Designing a nanobody against a SocA-like Panacea domain

The starting design is a nanobody that sits against a mostly helical face of its target, an antitoxin SocA-like Panacea domain-containing protein. All structures are models, and computation rather than experiment decides whether a replacement strengthens binding, weakens it or leaves it alone.

Target sequence: MSDLKSIIKYIVSRYPKKTKLSKIRLIKIIYLADWRSAIVRGKQITSIKWKFGDCGLEPDVNIELPEKKDFGFLVEHLSLSQEDKEVLDHAMKTSAEKNWAEFVSIVYSTYPILNQNSSEAKEFDLIQLANLYKDMKNEQMQRDKTLFDTDFGIRLE

Starting nanobody: QVQLVESGGGLVQPGGRLRLSCAASGFTLSKANMQWYRQSPGTERELVAAIHAVGGFIDYGDSVKGRFTISRDNAKTTVYLEMNSLKPEDTATYYCSAIYNLRQYWGRGTQVTVSS

The two are predicted to dock like this:
Amino acid sequence: MSDLKSIIKYIVSRYPKKTKLSKIRLIKIIYLADWRSAIVRGKQITSIKWKFGDCGLEPDVNIELPEKKDFGFLVEHLSLSQEDKEVLDHAMKTSAEKNWAEFVSIVYSTYPILNQNSSEAKEFDLIQLANLYKDMKNEQMQRDKTLFDTDFGIRLE
Amino acid sequence: QVQLVESGGGLVQPGGRLRLSCAASGFTLSKANMQWYRQSPGTERELVAAIHAVGGFIDYGDSVKGRFTISRDNAKTTVYLEMNSLKPEDTATYYCSAIYNLRQYWGRGTQVTVSS
């Protein structure tokens, strides 16, 4: 698992439109990176315990956007694996290429959020949910030759 | 079998209003994320409004915020888009979309034309 401070530094240094990077957008980018990592690698890149409650998507830690004067971090010394960078880059691209409402819709349509079975907000087990998601997608593919991927750009091909 | 059928489109003058309806069947409406998208010739399809299954959260595209209202009537299995203060740039084919059970479904669309 990567250090959250290094992840935030990576995002703020590499995000294409730095003036449009808000705290709320940062939180959603990190969530999508964790979710994609759970799907493709079987683990989160952070140790954040995510849930979806009355205020929407909630990390269990305080995430702060660094001051704009600090957006010029040198990334070569960050302790991030190439695999961590790949899921972060994918999440940032999704955020930058979509209007805000579509970006939020992608986040809220991820399996952990959409698959909630009770009114009670629960901490997500992203690893277990990724395994369930993959099992269900594989079943759908075997019954249906056409599959629409509505979850964060992963394709089962 | 999931089915989405849009209605309520038409020709309207600038400043006018329309109400689009999306009749949904074959799934539990309250468990789906429902969206309205639009597409004009020569542009990419864009999300206009979304009403989410969990928490009932609503989001709008910036260009329509304050003018359009999405709503859902689970008893009638229908999603609505109230469009007020219409502008020529709102001219597009409007599509209802549902995300349910790991799939995204689309209606055939309804044309909205705003012309003076």

Residues are numbered sequentially along each chain, not by an antibody scheme. All three of the binder's recognition loops (CDRs) take part. In CDR1, Asn33 hydrogen-bonds to target Ser109 and the backbone of target Tyr108. In CDR2, His52, Val54, Phe57 and Asp59 cover a patch formed by the target's loop residues Phe52 and Gly56 and its helix residues Ala101, Val104, Ser105 and Tyr108. Framework Leu47 rests on target Ala101 and Glu102. In CDR3, Ile99 meets target Ser109, Leu102 lies against target Tyr111, Tyr133 and Met136, and Arg103 forms a salt bridge with target Asp144.

Every replacement is in the binder. Each variant is made from, and compared with, the best design so far, and only improvements are carried forward.

1. Problem: What does N33F do in CDR1? Solution: The predicted effect is strongly negative. Binder Asn33 hydrogen-bonds to target Tyr108 and Ser109, whereas the variant has no reliable placement. A phenyl ring cannot replace the amide's hydrogen bonds, which probably help position the nanobody.

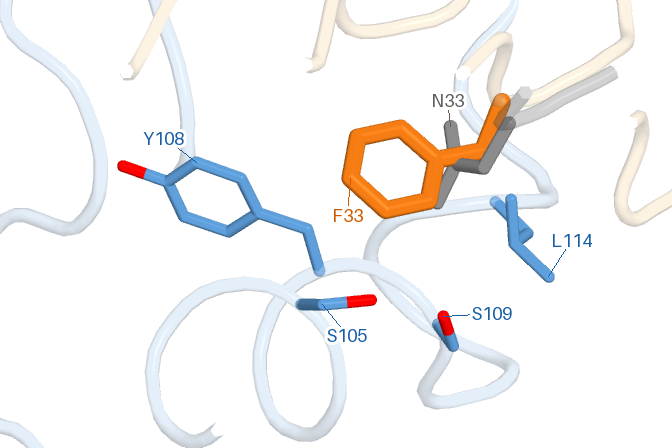
N33F beside target Tyr108 and Ser109, with the old side chain in gray, the new one in orange and target residues in blue. Only one of the repeated predictions is pictured each time, with dashes for its possible hydrogen bonds; the discussion ignores those that don't recur across predictions.

2. Problem: How does Q104W, at the end of CDR3, fare? Solution: It has a large negative predicted effect. Binder Gln104 only grazes target Phe148, yet with tryptophan the modelled complex becomes uncertain. So slight an original contact does not explain the loss.

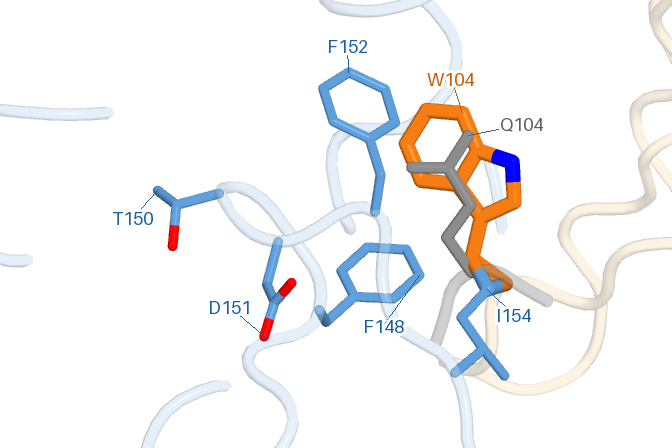
Q104W with target Phe148, Thr150 and Phe152.

3. Problem: What follows from V54R/L102I/Q104P, spanning CDR2 and CDR3? Solution: The prediction is sharply negative. Binder Arg54 trades valine's packing against target Phe52 for a hydrogen bond to the backbone of target Ser118. Binder Ile102 keeps target Tyr133 and Met136 but loses Tyr111. Binder Pro104 reaches target Thr150 and Phe152, and binder Ile99 also meets the latter. The new contacts may not repay the lost aromatic ones, though no single replacement can be blamed.

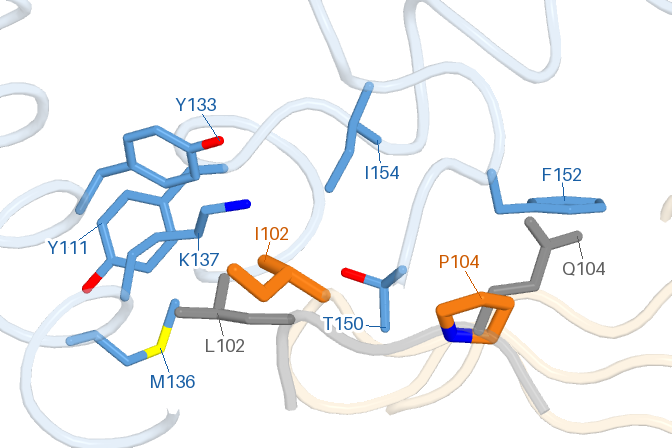
L102I/Q104P among target Tyr111, Tyr133, Met136, Thr150 and Phe152.

4. Problem: What is the effect of I99L in CDR3? Solution: It is predicted to be strongly negative. Binder Ile99 rests on target Ser109, while the leucine variant cannot be placed with confidence. The two side chains are equally large and branch differently, so shape presumably matters here.

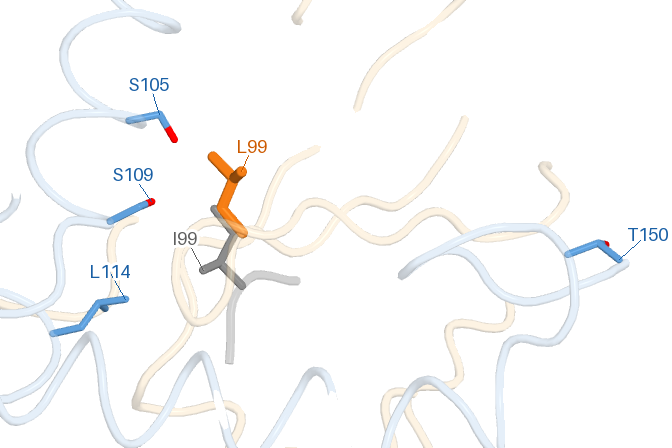
I99L near target Ser105, Ser109 and Leu114.

5. Problem: How does Q35R/D59F/Q104V, with a replacement in each CDR, compare? Solution: Its predicted effect is heavily negative. Beforehand, binder Asp59 lies against target Ala101 and Val104, and binder Gln35 and Gln104 skim target Ser105 and Phe148, respectively. Afterwards there is no dependable arrangement to inspect. The larger arginine or phenylalanine might crowd the helix, but the cause is unresolved.

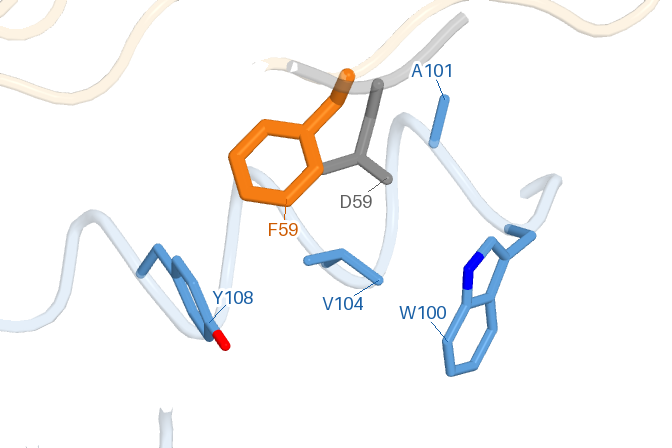
D59F with target Trp100, Ala101, Val104 and Tyr108.

6. Problem: What happens with L102G/R103Y/Q104G in CDR3? Solution: The predicted effect is negative. Binder Gly102 only brushes target Met136 and Gly153, where leucine covers Tyr111, Tyr133 and Met136. Binder Tyr103 exchanges the salt bridge for packing against target Gln140 and Leu147, and binder Gly104 makes little contact. Lost hydrophobic packing and a more flexible loop are plausible costs.

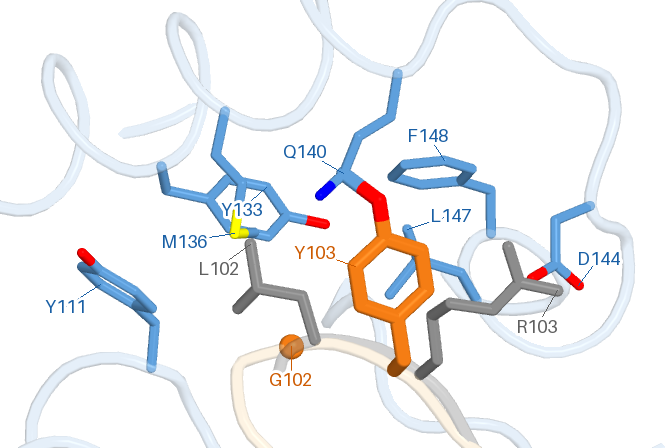
L102G/R103Y with target Tyr133, Met136, Gln140, Asp144 and Leu147.

7. Problem: What does N33Q/I99L, pairing CDR1 and CDR3, produce? Solution: A strongly negative effect is predicted. No trustworthy pose replaces the original contacts with target Tyr108 and Ser109. Glutamine's extra carbon could misplace its amide, but I99L is already damaging alone, so this variant says little about glutamine.

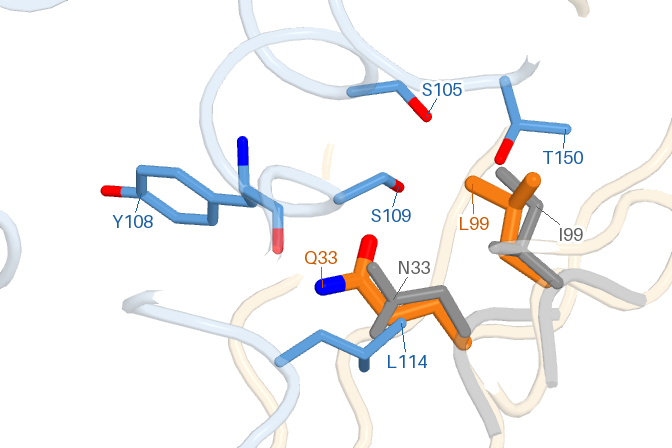
N33Q/I99L laid onto the earlier design's pose, beside target Tyr108 and Ser109.

8. Problem: How does the design respond to N33S/L102N? Solution: The predicted effect is large and negative. The binder is no longer placed convincingly. Serine may be too short to reproduce the bonds to target Tyr108 and Ser109, and polar asparagine may suit target Tyr111, Tyr133 and Met136 less than leucine does. Either or both could be responsible.

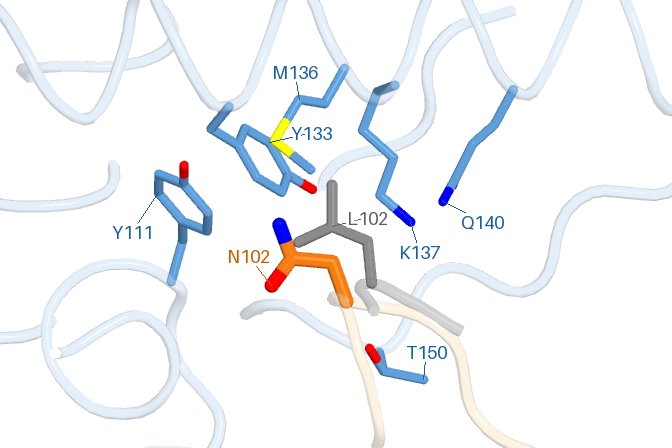
L102N superimposed on the earlier design's pose, near target Tyr111, Tyr133 and Met136.

9. Problem: What comes of N101I in CDR3? Solution: The predicted effect is about neutral, and the replacement is not kept. Binder Asn101 lightly touches target Met136 and Gln140, while Ile101 hydrogen-bonds to that glutamine through its own backbone. Such a bond makes no direct use of the hydrophobic side chain, which may be why little changes.

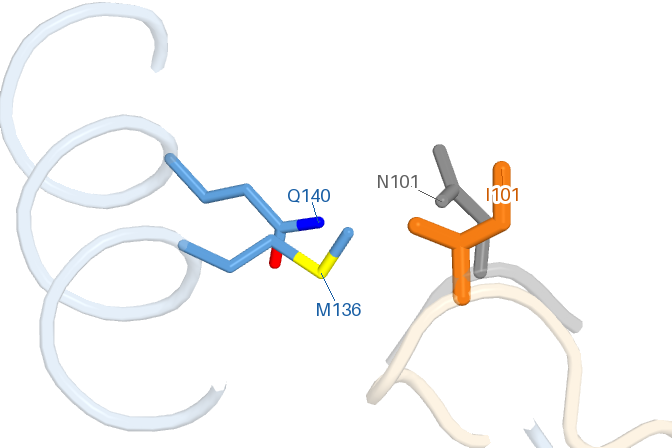
N101I next to target Met136 and Gln140.

10. Problem: What happens with I99Y/N101L/R103Y, all in CDR3? Solution: The predicted effect is positive, and this becomes the best design so far. Binder Tyr99 keeps the contact with target Ser109, and binder Leu101 shifts to the edge of target Tyr111 and Leu114. Binder Tyr103 lies against target Gln140, giving up the salt bridge, while binder Asp59 loses target Val104. Broad, uncharged side chains may fit this surface better, but the credit belongs to the set.

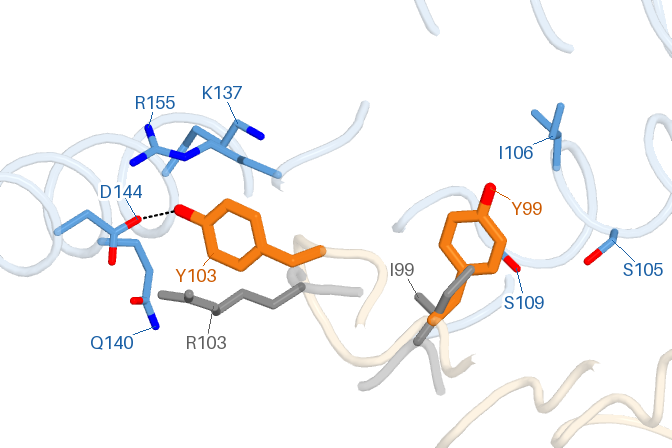
I99Y/R103Y with target Ser109, Gln140 and Asp144.

11. Problem: How does N33H/Y103T fare on this new base? Solution: Its predicted effect is strongly negative. In the parent, binder Asn33 makes its hydrogen bonds and also touches target Leu114, and binder Tyr103 meets target Gln140. The variant's position is uncertain. Histidine's different bonding geometry and threonine's shorter reach are both possible causes.

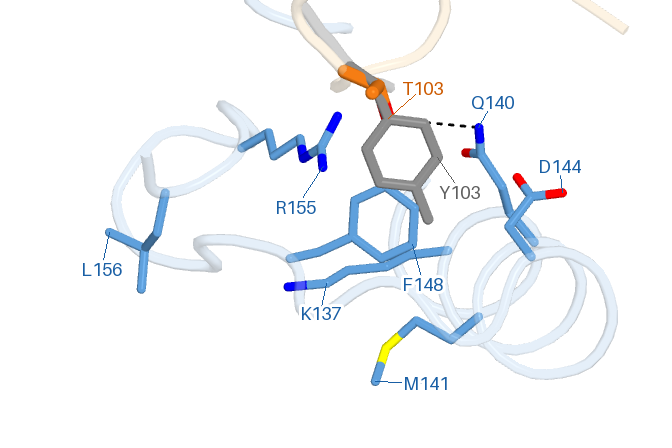
Y103T near target Lys137, Gln140 and Met141.

12. Problem: What does Y99N/L102W do in CDR3? Solution: The effect is predicted to be sharply negative. Binder Asn99 still touches target Ser109, and binder Trp102 adds target Gln140 to leucine's current partners, Tyr133, Met136 and Lys137. These contacts do not account for the drop, and they show that touching more of the target need not mean a better fit.

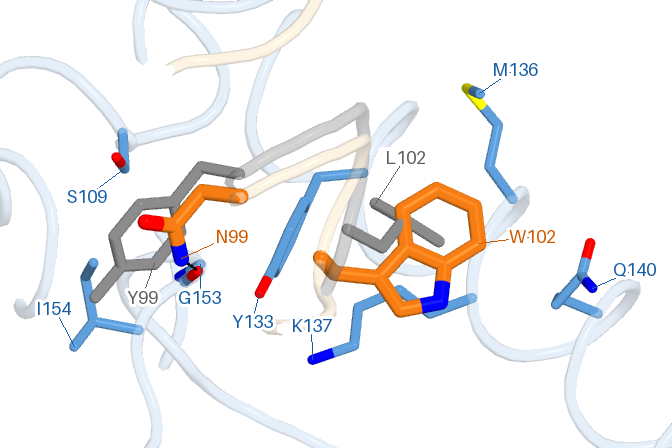
Y99N/L102W with target Ser109, Tyr133, Met136, Lys137 and Gln140.

13. Problem: What is the result of Y100T in CDR3? Solution: The prediction is positive, so the replacement is carried forward. Both tyrosine and threonine at binder position 100 merely graze target Leu114. Neighbouring binder Leu101, however, now settles against target Tyr111, Leu114 and Asn115. The benefit seems indirect, with the smaller residue perhaps letting the loop seat its leucine more closely.

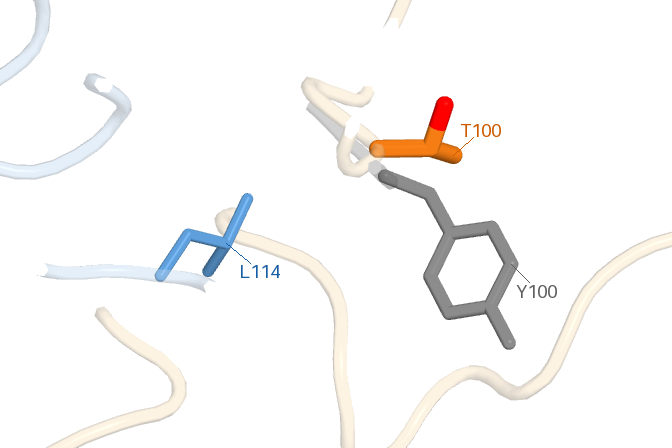
Y100T beside target Leu114.

14. Problem: How does Y99W/Y103P, also in CDR3, compare? Solution: It has a strongly negative predicted effect. The new residues still meet target Ser109 and Gln140, respectively, but framework Tyr37 loses the hydrogen bond and packing it now has with target Glu102. A larger ring or proline's constrained backbone may shift the nanobody enough to disturb a contact outside the loop.

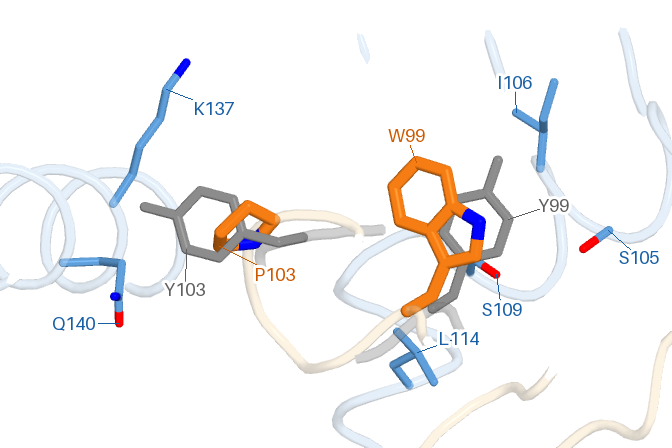
Y99W/Y103P among target Ser105, Ser109, Lys137 and Gln140.

15. Problem: What follows from H52V/D59M in CDR2? Solution: The predicted effect is positive, and both replacements join the best design so far. Binder Val52 keeps target Tyr108 but releases Ser105, to which binder Gln35 also loses a hydrogen bond. Binder Met59 spans target Ala101, Val104 and Ser105, where aspartate reaches only Ala101. A flexible nonpolar chain probably suits this patch better than a charge, although neither replacement is tested alone.

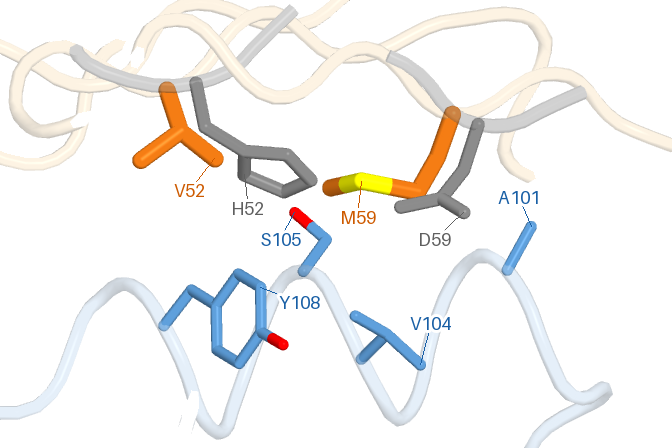
H52V/D59M against target Ala101, Val104, Ser105 and Tyr108.

16. Problem: What comes of N33I/F57L, in CDR1 and CDR2? Solution: A large negative effect is predicted. Binder Ile33 touches target Tyr108, Ser109 and Leu114 without asparagine's hydrogen bonds. Binder Leu57 holds target Tyr108 but loses Phe52 and Gly56. Binder Gln35 regains its bond to target Ser105, apparently too little to offset these losses.

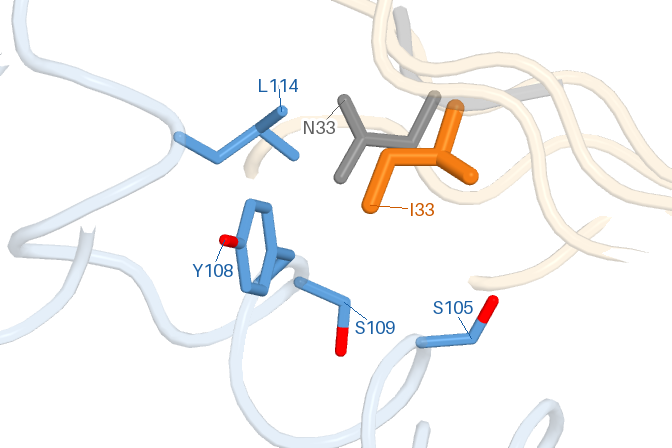
N33I with target Tyr108, Ser109 and Leu114.

The best design overall carries H52V/D59M/I99Y/Y100T/N101L/R103Y. It is predicted to be far better than the start, and its interface is modelled with confidence.

Final nanobody: QVQLVESGGGLVQPGGRLRLSCAASGFTLSKANMQWYRQSPGTERELVAAIVAVGGFIMYGDSVKGRFTISRDNAKTTVYLEMNSLKPEDTATYYCSAYTLLYQYWGRGTQVTVSS

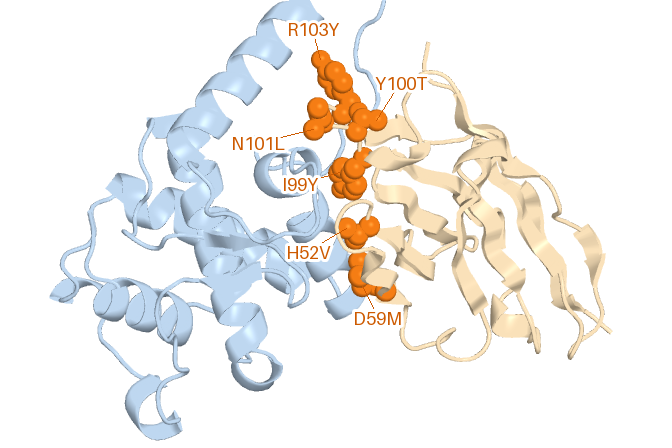
The whole final complex, with the target in pale blue, the binder in pale orange and side chains that differ from the start as orange spheres.

Against this target, the predictions favor a small polar anchor surrounded by nonpolar and aromatic packing. The anchor is binder Asn33, bonded to target Tyr108 and Ser109, and every variant that replaces it fares much worse. In CDR2, they favor Val52, Val54 and Phe57 over the patch around target Phe52 and Tyr108, with Met59 along the helix. Framework Tyr37 and Leu47 hold target Glu102.

In CDR3, the favored combination has tyrosines at 99 and 103 facing target Ser109 and Gln140, and a small threonine at 100. Binder Leu101 covers target Tyr111 and Leu114, while binder Leu102 covers target Tyr133 and Met136. The starting salt bridge is dispensable in this setting.

The predictions argue against phenylalanine at binder position 33, leucine at 99 and tryptophan at 104, each harmful alone. Less directly, through combined replacements, they also discourage giving up binder Phe57 or Leu102, or adding contacts at the expense of the packing and hydrogen bonds around target Tyr108.